User: The target is the DUF4426 domain-containing protein from Vibrio.

Target sequence: MKHILSKLLCALLLLGLSMPSWAGQFVRMKDIELHYSAFNSTFIAPKVARELKLKRNPYIALINISALDLYSVGKKPTQVSLTGTAKNLVGNTRKLTFRELTQGDAIYYLAELPITENETFRFEINADSGTKGSGILRFNQTFHIQE

Starting binder: EEDFHFTNKKEFRAELERLKERLKSGEISKKEAIRQTKKYQDYYFENNDDDDDDDDDDDLVIFLLQFQQELQALLNQ

Co-folded model of the target and the binder:
Amino acid sequence: MKHILSKLLCALLLLGLSMPSWAGQFVRMKDIELHYSAFNSTFIAPKVARELKLKRNPYIALINISALDLYSVGKKPTQVSLTGTAKNLVGNTRKLTFRELTQGDAIYYLAELPITENETFRFEINADSGTKGSGILRFNQTFHIQE
Amino acid sequence: EEDFHFTNKKEFRAELERLKERLKSGEISKKEAIRQTKKYQDYYFENNDDDDDDDDDDDLVIFLLQFQQELQALLNQ
Repeated sequence: MKHILSKLLCALLLLGLSMPSWAGQFVRMKDIELHYSAFNSTFIAPKVARELKLKRNPYIALINISALDLYSVGKKPTQVSLTGTAKNLVGNTRKLTFRELTQGDAIYYLAELPITENETFRFEINADSGTKGSGILRFNQTFHIQE
Repeated sequence: EEDFHFTNKKEFRAELERLKERLKSGEISKKEAIRQTKKYQDYYFENNDDDDDDDDDDDLVIFLLQFQQELQALLNQ
């Protein structure tokens, strides 16, 4: 009896530890998925940066966020209000300003962040999509200067 | 030195997806994936630098943003 209960508890713990990668590409907030990434601005093509009016140089990173409505057919993009900060490891805080980019049905939110070599930021981003969901997105990203 | 001669948006998208798969399989390193992604984009836009195809060009910008988001997740693993 005790032996079986112990093994069952261990199996349940292992299931909890094998959860999906929540530090990956998205987090769920009620009825939305909030997809996010932070990457060097030099990873996008110069023509795309010019078309989107984004800074593109080795010392600028981009934070890209999209909200998907889980109860729409095909997880359609939906609007979200975003405010947030990026704090480096020594405590310097930068406010993030998100600009909405729409093309067709797609909706993306982009912010520009000055970076230095081997700099790690902790991001805290408040997301509010009204009755569809709200919450705080937290993640870390280390940046390396890319030419 | 591989020169890919993709001449349209569909082939360009397919080559980027293949590059992502090569990174997943370990065929190429993270550093090489970054370099090749830049090379593929430079090649495509130098050889297909028209300002206007209609709705199809708009889809390309969105595709590239989504691709970069997915690539970054792989680079962080």

Expert: The structures and binding effects described here, however plausible, are computed predictions rather than measurements.

User: In what direction, if any, would the binder mutations Q66G, Q68L and Q72M move binding?

Expert: Neither way; predicted binding stays put. G66 gives up a hydrogen bond to target Y108, L68 keeps glutamine's contacts with target F39 and F43, and M72 trades target A38 for F43. Gains and losses may cancel. The starting binder remains the reference.

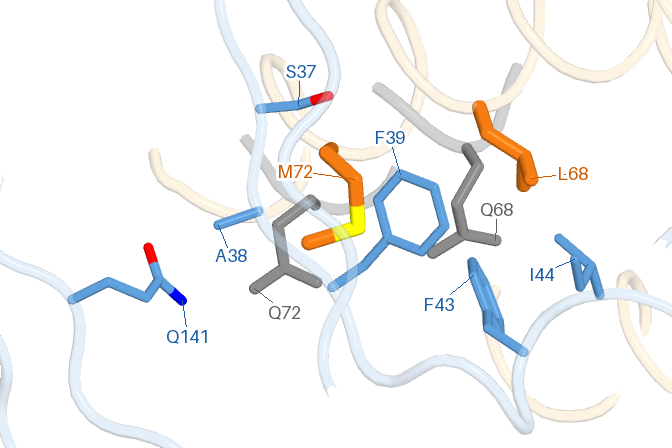
Q72M and Q68L near target F39 and F43, with old side chains gray, new ones orange and target residues blue. The close-ups each come from a single predicted structure, whose polar contacts are dashed; a bond that most other predictions lack is treated as absent in the text.

User: What is the expected affinity change for F45Y, L65K and Q69S?

Expert: A large predicted decrease. In the reference, F45 lies against target A45, K47 and V48, L65 touches target L52, and Q69 hydrogen-bonds to target N64. This design has no reliable placement, so its contacts are unknown, though lysine plausibly suits a nonpolar site poorly.

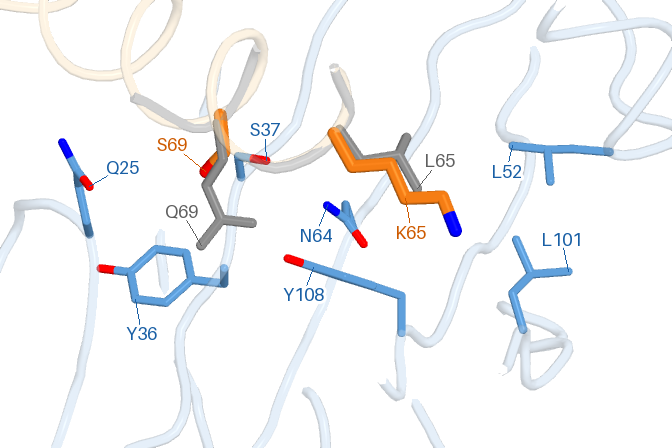
Q69S and L65K laid onto the earlier pose, near target S37, L52 and N64.

User: Would D52I and Q68L likely compromise the binder's hold?

Expert: Unlikely; the hold is predicted to tighten. Loop residue D52 has no lasting contact, whereas I52 rests against target K47 and E51. L68 adds target I44 to F39 and F43. Removing an acid near target E51 and placing leucine among aromatic rings could both help. This becomes the reference.

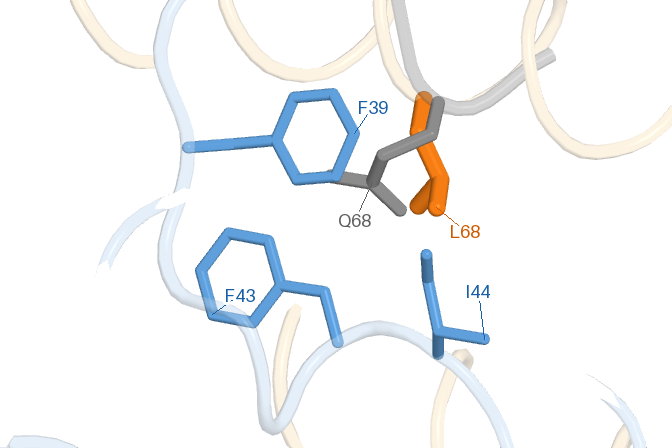
Q68L beside target F39, F43 and I44.

User: Would I62V, L65K and Q66N make the binder better?

Expert: Probably not; it looks far worse, with no dependable modelled pose. All three reference residues, in helix 3, meet target Y108, and I62 also reaches target Q103 and A106. Shortening two and charging the third may dismantle that patch.

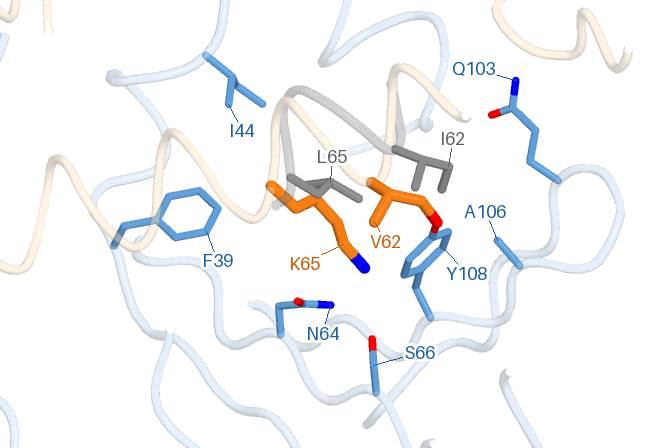
L65K and I62V near target Q103, A106 and Y108.

User: Is the design with L64F, L65I and L68E worse at binding than the reference?

Expert: Yes, far worse by prediction. F64 gains target F43 and I44, and I65 adds target L52. E68 hydrogen-bonds to target S37 and N64 but puts a charge against F39 and F43, where leucine sat. Burying that acid may cost more than the new contacts repay.

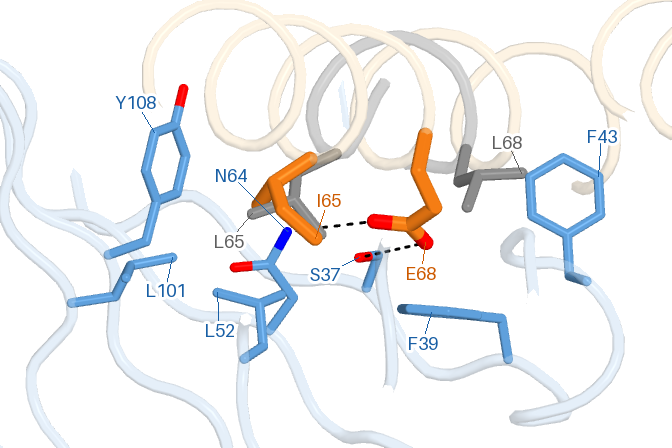
L65I and L68E among target S37, F39, F43 and N64.

User: Which way, if any, would F45Q and Q69I move binding?

Expert: Sharply downward, in the prediction. F45 covers target A45 and V48, while Q69 lies along target Y36 and S37. Losing the ring or adding a branched side chain could hurt, but without a credible pose the cause stays open.

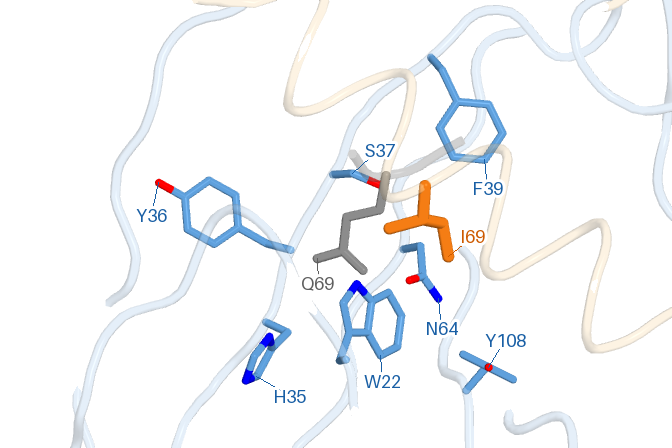
Q69I near target H35, Y36 and S37.

User: What affinity change is expected for T37V, D42A and L75R?

Expert: A large computed drop. V37 sits more fully against target F43, and A42 loses a faint contact with target P46. Position 75 leaves target F43 for W22, and binder Q66 loses its bond to target Y108. Replacing leucine at the aromatic patch with a charge may be costly.

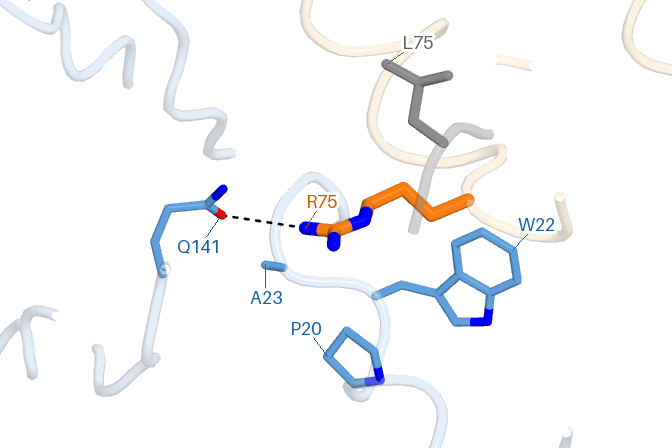
L75R near target W22 and A23, with the old binder laid onto the new pose.

User: Would I62L, Q69E and Q72F likely weaken the hold?

Expert: Yes, severely, according to the prediction. L62 loses target A106, E69 exchanges target Y36 for H35 and a hydrogen bond to S66, and F72 trades target A38 for F43. Binder Q66 again loses its bond to target Y108. The new acid or the bulky ring may unsettle helix 3.

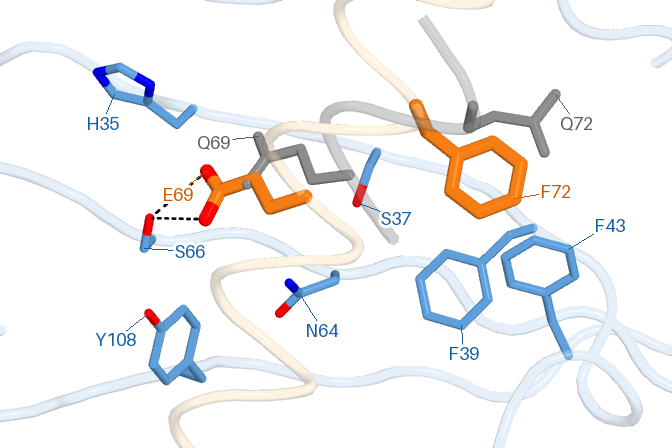
Q69E and Q72F near target H35, F39, F43 and S66.

User: Would K38I, D58G and Q69M improve the binder?

Expert: Probably, yes; predicted binding improves. M69 extends glutamine's contacts with target Y36 and S37 to H35 and N64. I38 only grazes target T42 and F43, which lysine lay against, and G58 brushes target Q103. Flexible, nonpolar methionine fitting the strand surface is a plausible reason, though it is not isolated. This is the new reference.

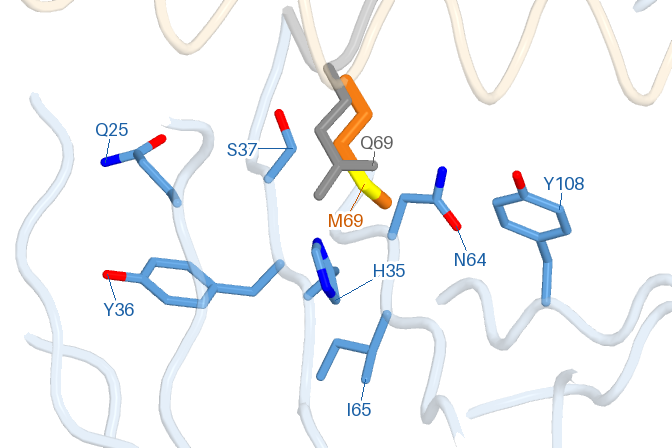
Q69M against target H35, Y36, S37 and N64.

User: Does the design with K24Y and E70K bind worse than the reference?

Expert: Yes, much worse, as modelled. Neither original residue has a steady contact. Y24 now meets target S18 and M19, and K70 meets target W22, but the binder shifts: F45 loses target A45 and V61 loses target L52. The new contacts apparently fail to compensate.

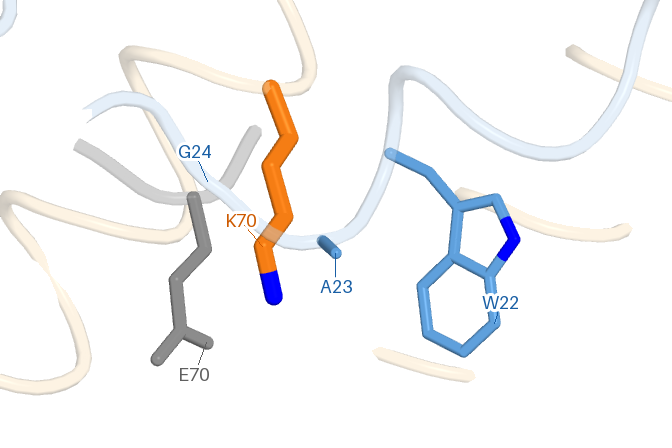
E70K near target W22, A23 and G24.

User: In what direction, if any, would Q41W and V61I move binding?

Expert: Steeply downward, with no reliable predicted pose. Q41, in helix 2, hydrogen-bonds to the backbone of target F43 and A45, which bulky tryptophan is unlikely to reproduce. V61I, beside target V48 and L52, is chemically milder, so I suspect Q41W.

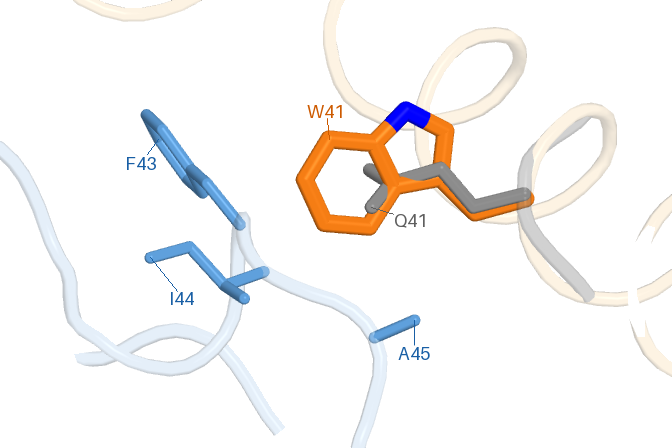
Q41W laid onto the earlier pose, beside target F43, I44 and A45.

User: What is the expected affinity change for K24A, I34S and F67Y?

Expert: A large predicted decrease, which the contacts do little to explain. Positions 24 and 67 make no steady contact before or after, and S34 still touches target F43. Serine may cover that ring less well than isoleucine, or the binder's own fold may suffer.

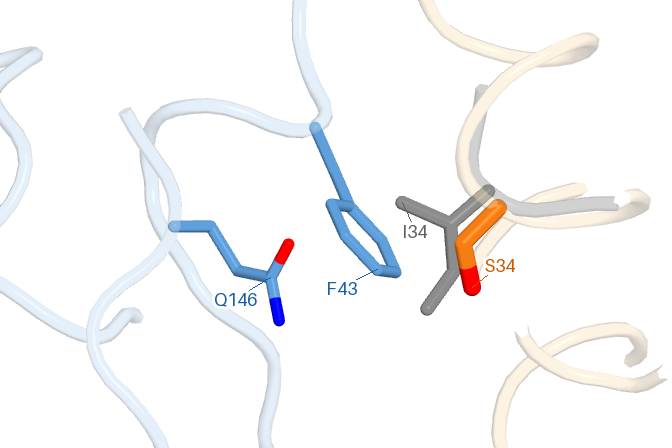
I34S near target F43 and Q146.

User: Would Q66M, M69E and L75F likely compromise the hold?

Expert: Yes, the modelled hold weakens greatly, and the binder shifts. M66 trades the hydrogen bond to target Y108 for contact with H35. E69 abandons target H35, Y36 and N64 for Q25 and A38, and F75 leaves target F43 for Q146. Several anchors go together, so blame cannot be assigned.

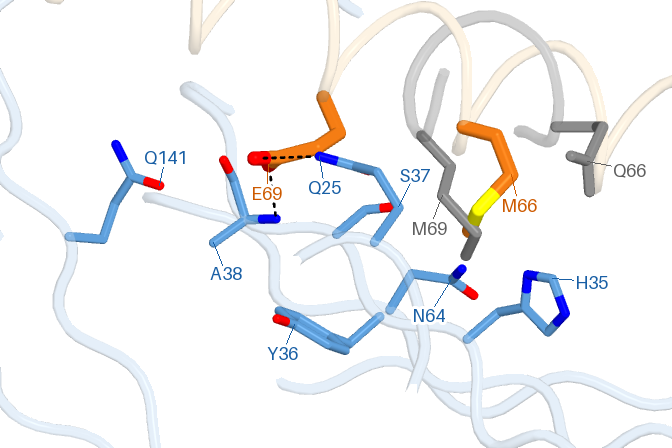
M69E and Q66M near target Q25, H35 and S37.

User: Would D50P, V61I and Q72M make the binder better?

Expert: Probably, yes, by prediction. Unlike D50, P50 rests on target K47 and V48, and it may stiffen the loop. I61 keeps target V48 and L52, while M72 keeps target F39 and swaps A38 for S37 and F43. Binder F45 and E46 gain backbone hydrogen bonds to target K47. V61I and Q72M appeared earlier without a gain, but with different partners, so credit is uncertain. This becomes the reference.

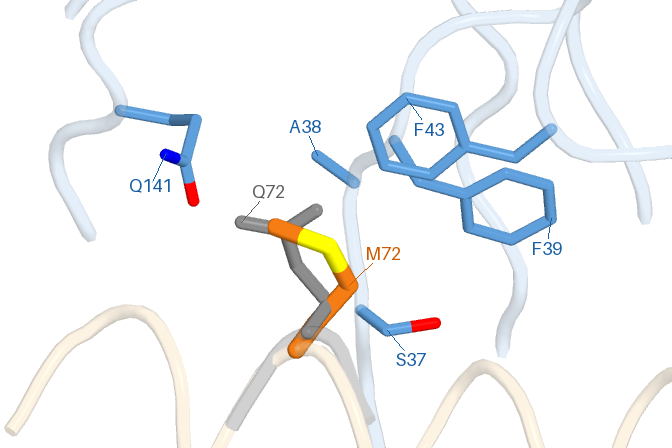
Q72M beside target S37, F39 and F43.

User: Is the design with F45Y and E70D worse at binding than the reference?

Expert: Yes, predicted to be far worse. Y45 still covers target A45 and V48, but the backbone bonds from positions 45 and 46 to target K47 disappear. The shorter D70 loses target A23. Tyrosine's hydroxyl may fit poorly, although either mutation could contribute.

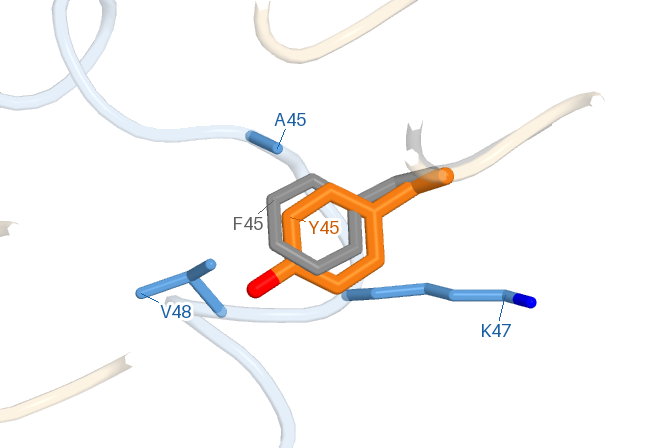
F45Y against target A45, K47 and V48.

User: Which way, if any, would F45L and D59N move binding?

Expert: Downward, in the prediction. L45 keeps the backbone bond to target K47 but no longer covers A45 and V48. Position 59 only skims target Q103 either way, so losing the ring is the likelier cause.

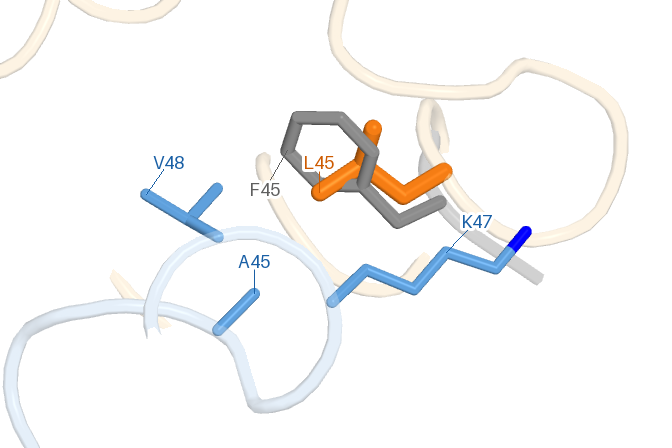
F45L near target A45, K47 and V48.

User: What affinity change is expected for L65Q and M69Q?

Expert: A large predicted decrease, with the binder docking differently. Position 65 leaves target Y108 for L15, and Q69 merely brushes target W22 through Q25 and S37. Earlier references accommodate Q69, so losing L65 may be what dislodges the binder.

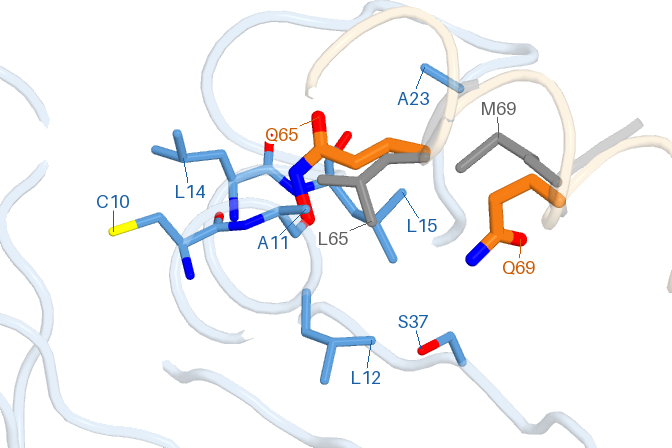
M69Q and L65Q near target L15, A23 and S37, with the old binder laid onto the new pose.

User: Which design is best overall?

Expert: The one carrying K38I, D50P, D52I, D58G, V61I, Q68L, Q69M and Q72M, predicted to bind far better than the start.

Final sequence: EEDFHFTNKKEFRAELERLKERLKSGEISKKEAIRQTIKYQDYYFENNDPDIDDDDDGDLIIFLLQFLMELMALLNQ

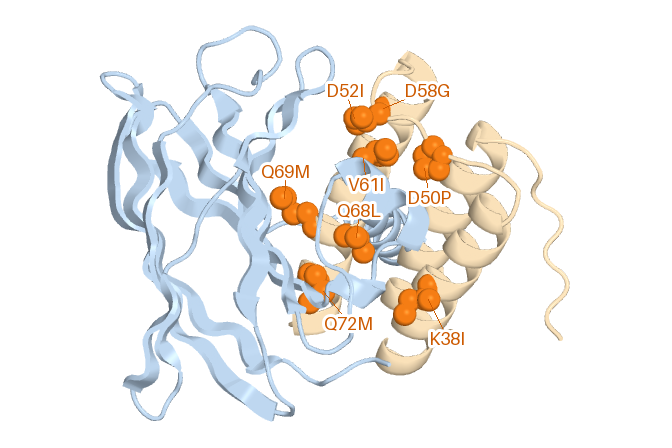
The whole final complex, with the target pale blue, the binder pale orange and side chains differing from the start as orange spheres.

User: What does this target want from a binder?

Expert: The predictions favor nonpolar coverage secured by a few hydrogen bonds. Binder I34, I38, L68 and M72 surround target F43, with the last two also covering F39. Flexible M69 spans target H35, Y36, S37 and N64. Aliphatic I62 and L65 meet target Y108, while F45, P50 and I61 gather around target V48, and I52 lies against target E51. Glutamine suits binder position 41, bonding to the backbone of target F43 and A45, and position 66, bonding to target Y108.

The predictions disfavor replacing binder F45 or L65, adding bulk at 41, and placing charges at 65, 68, 69 or 75. Since every design changes several residues at once, these preferences are inferences from combinations.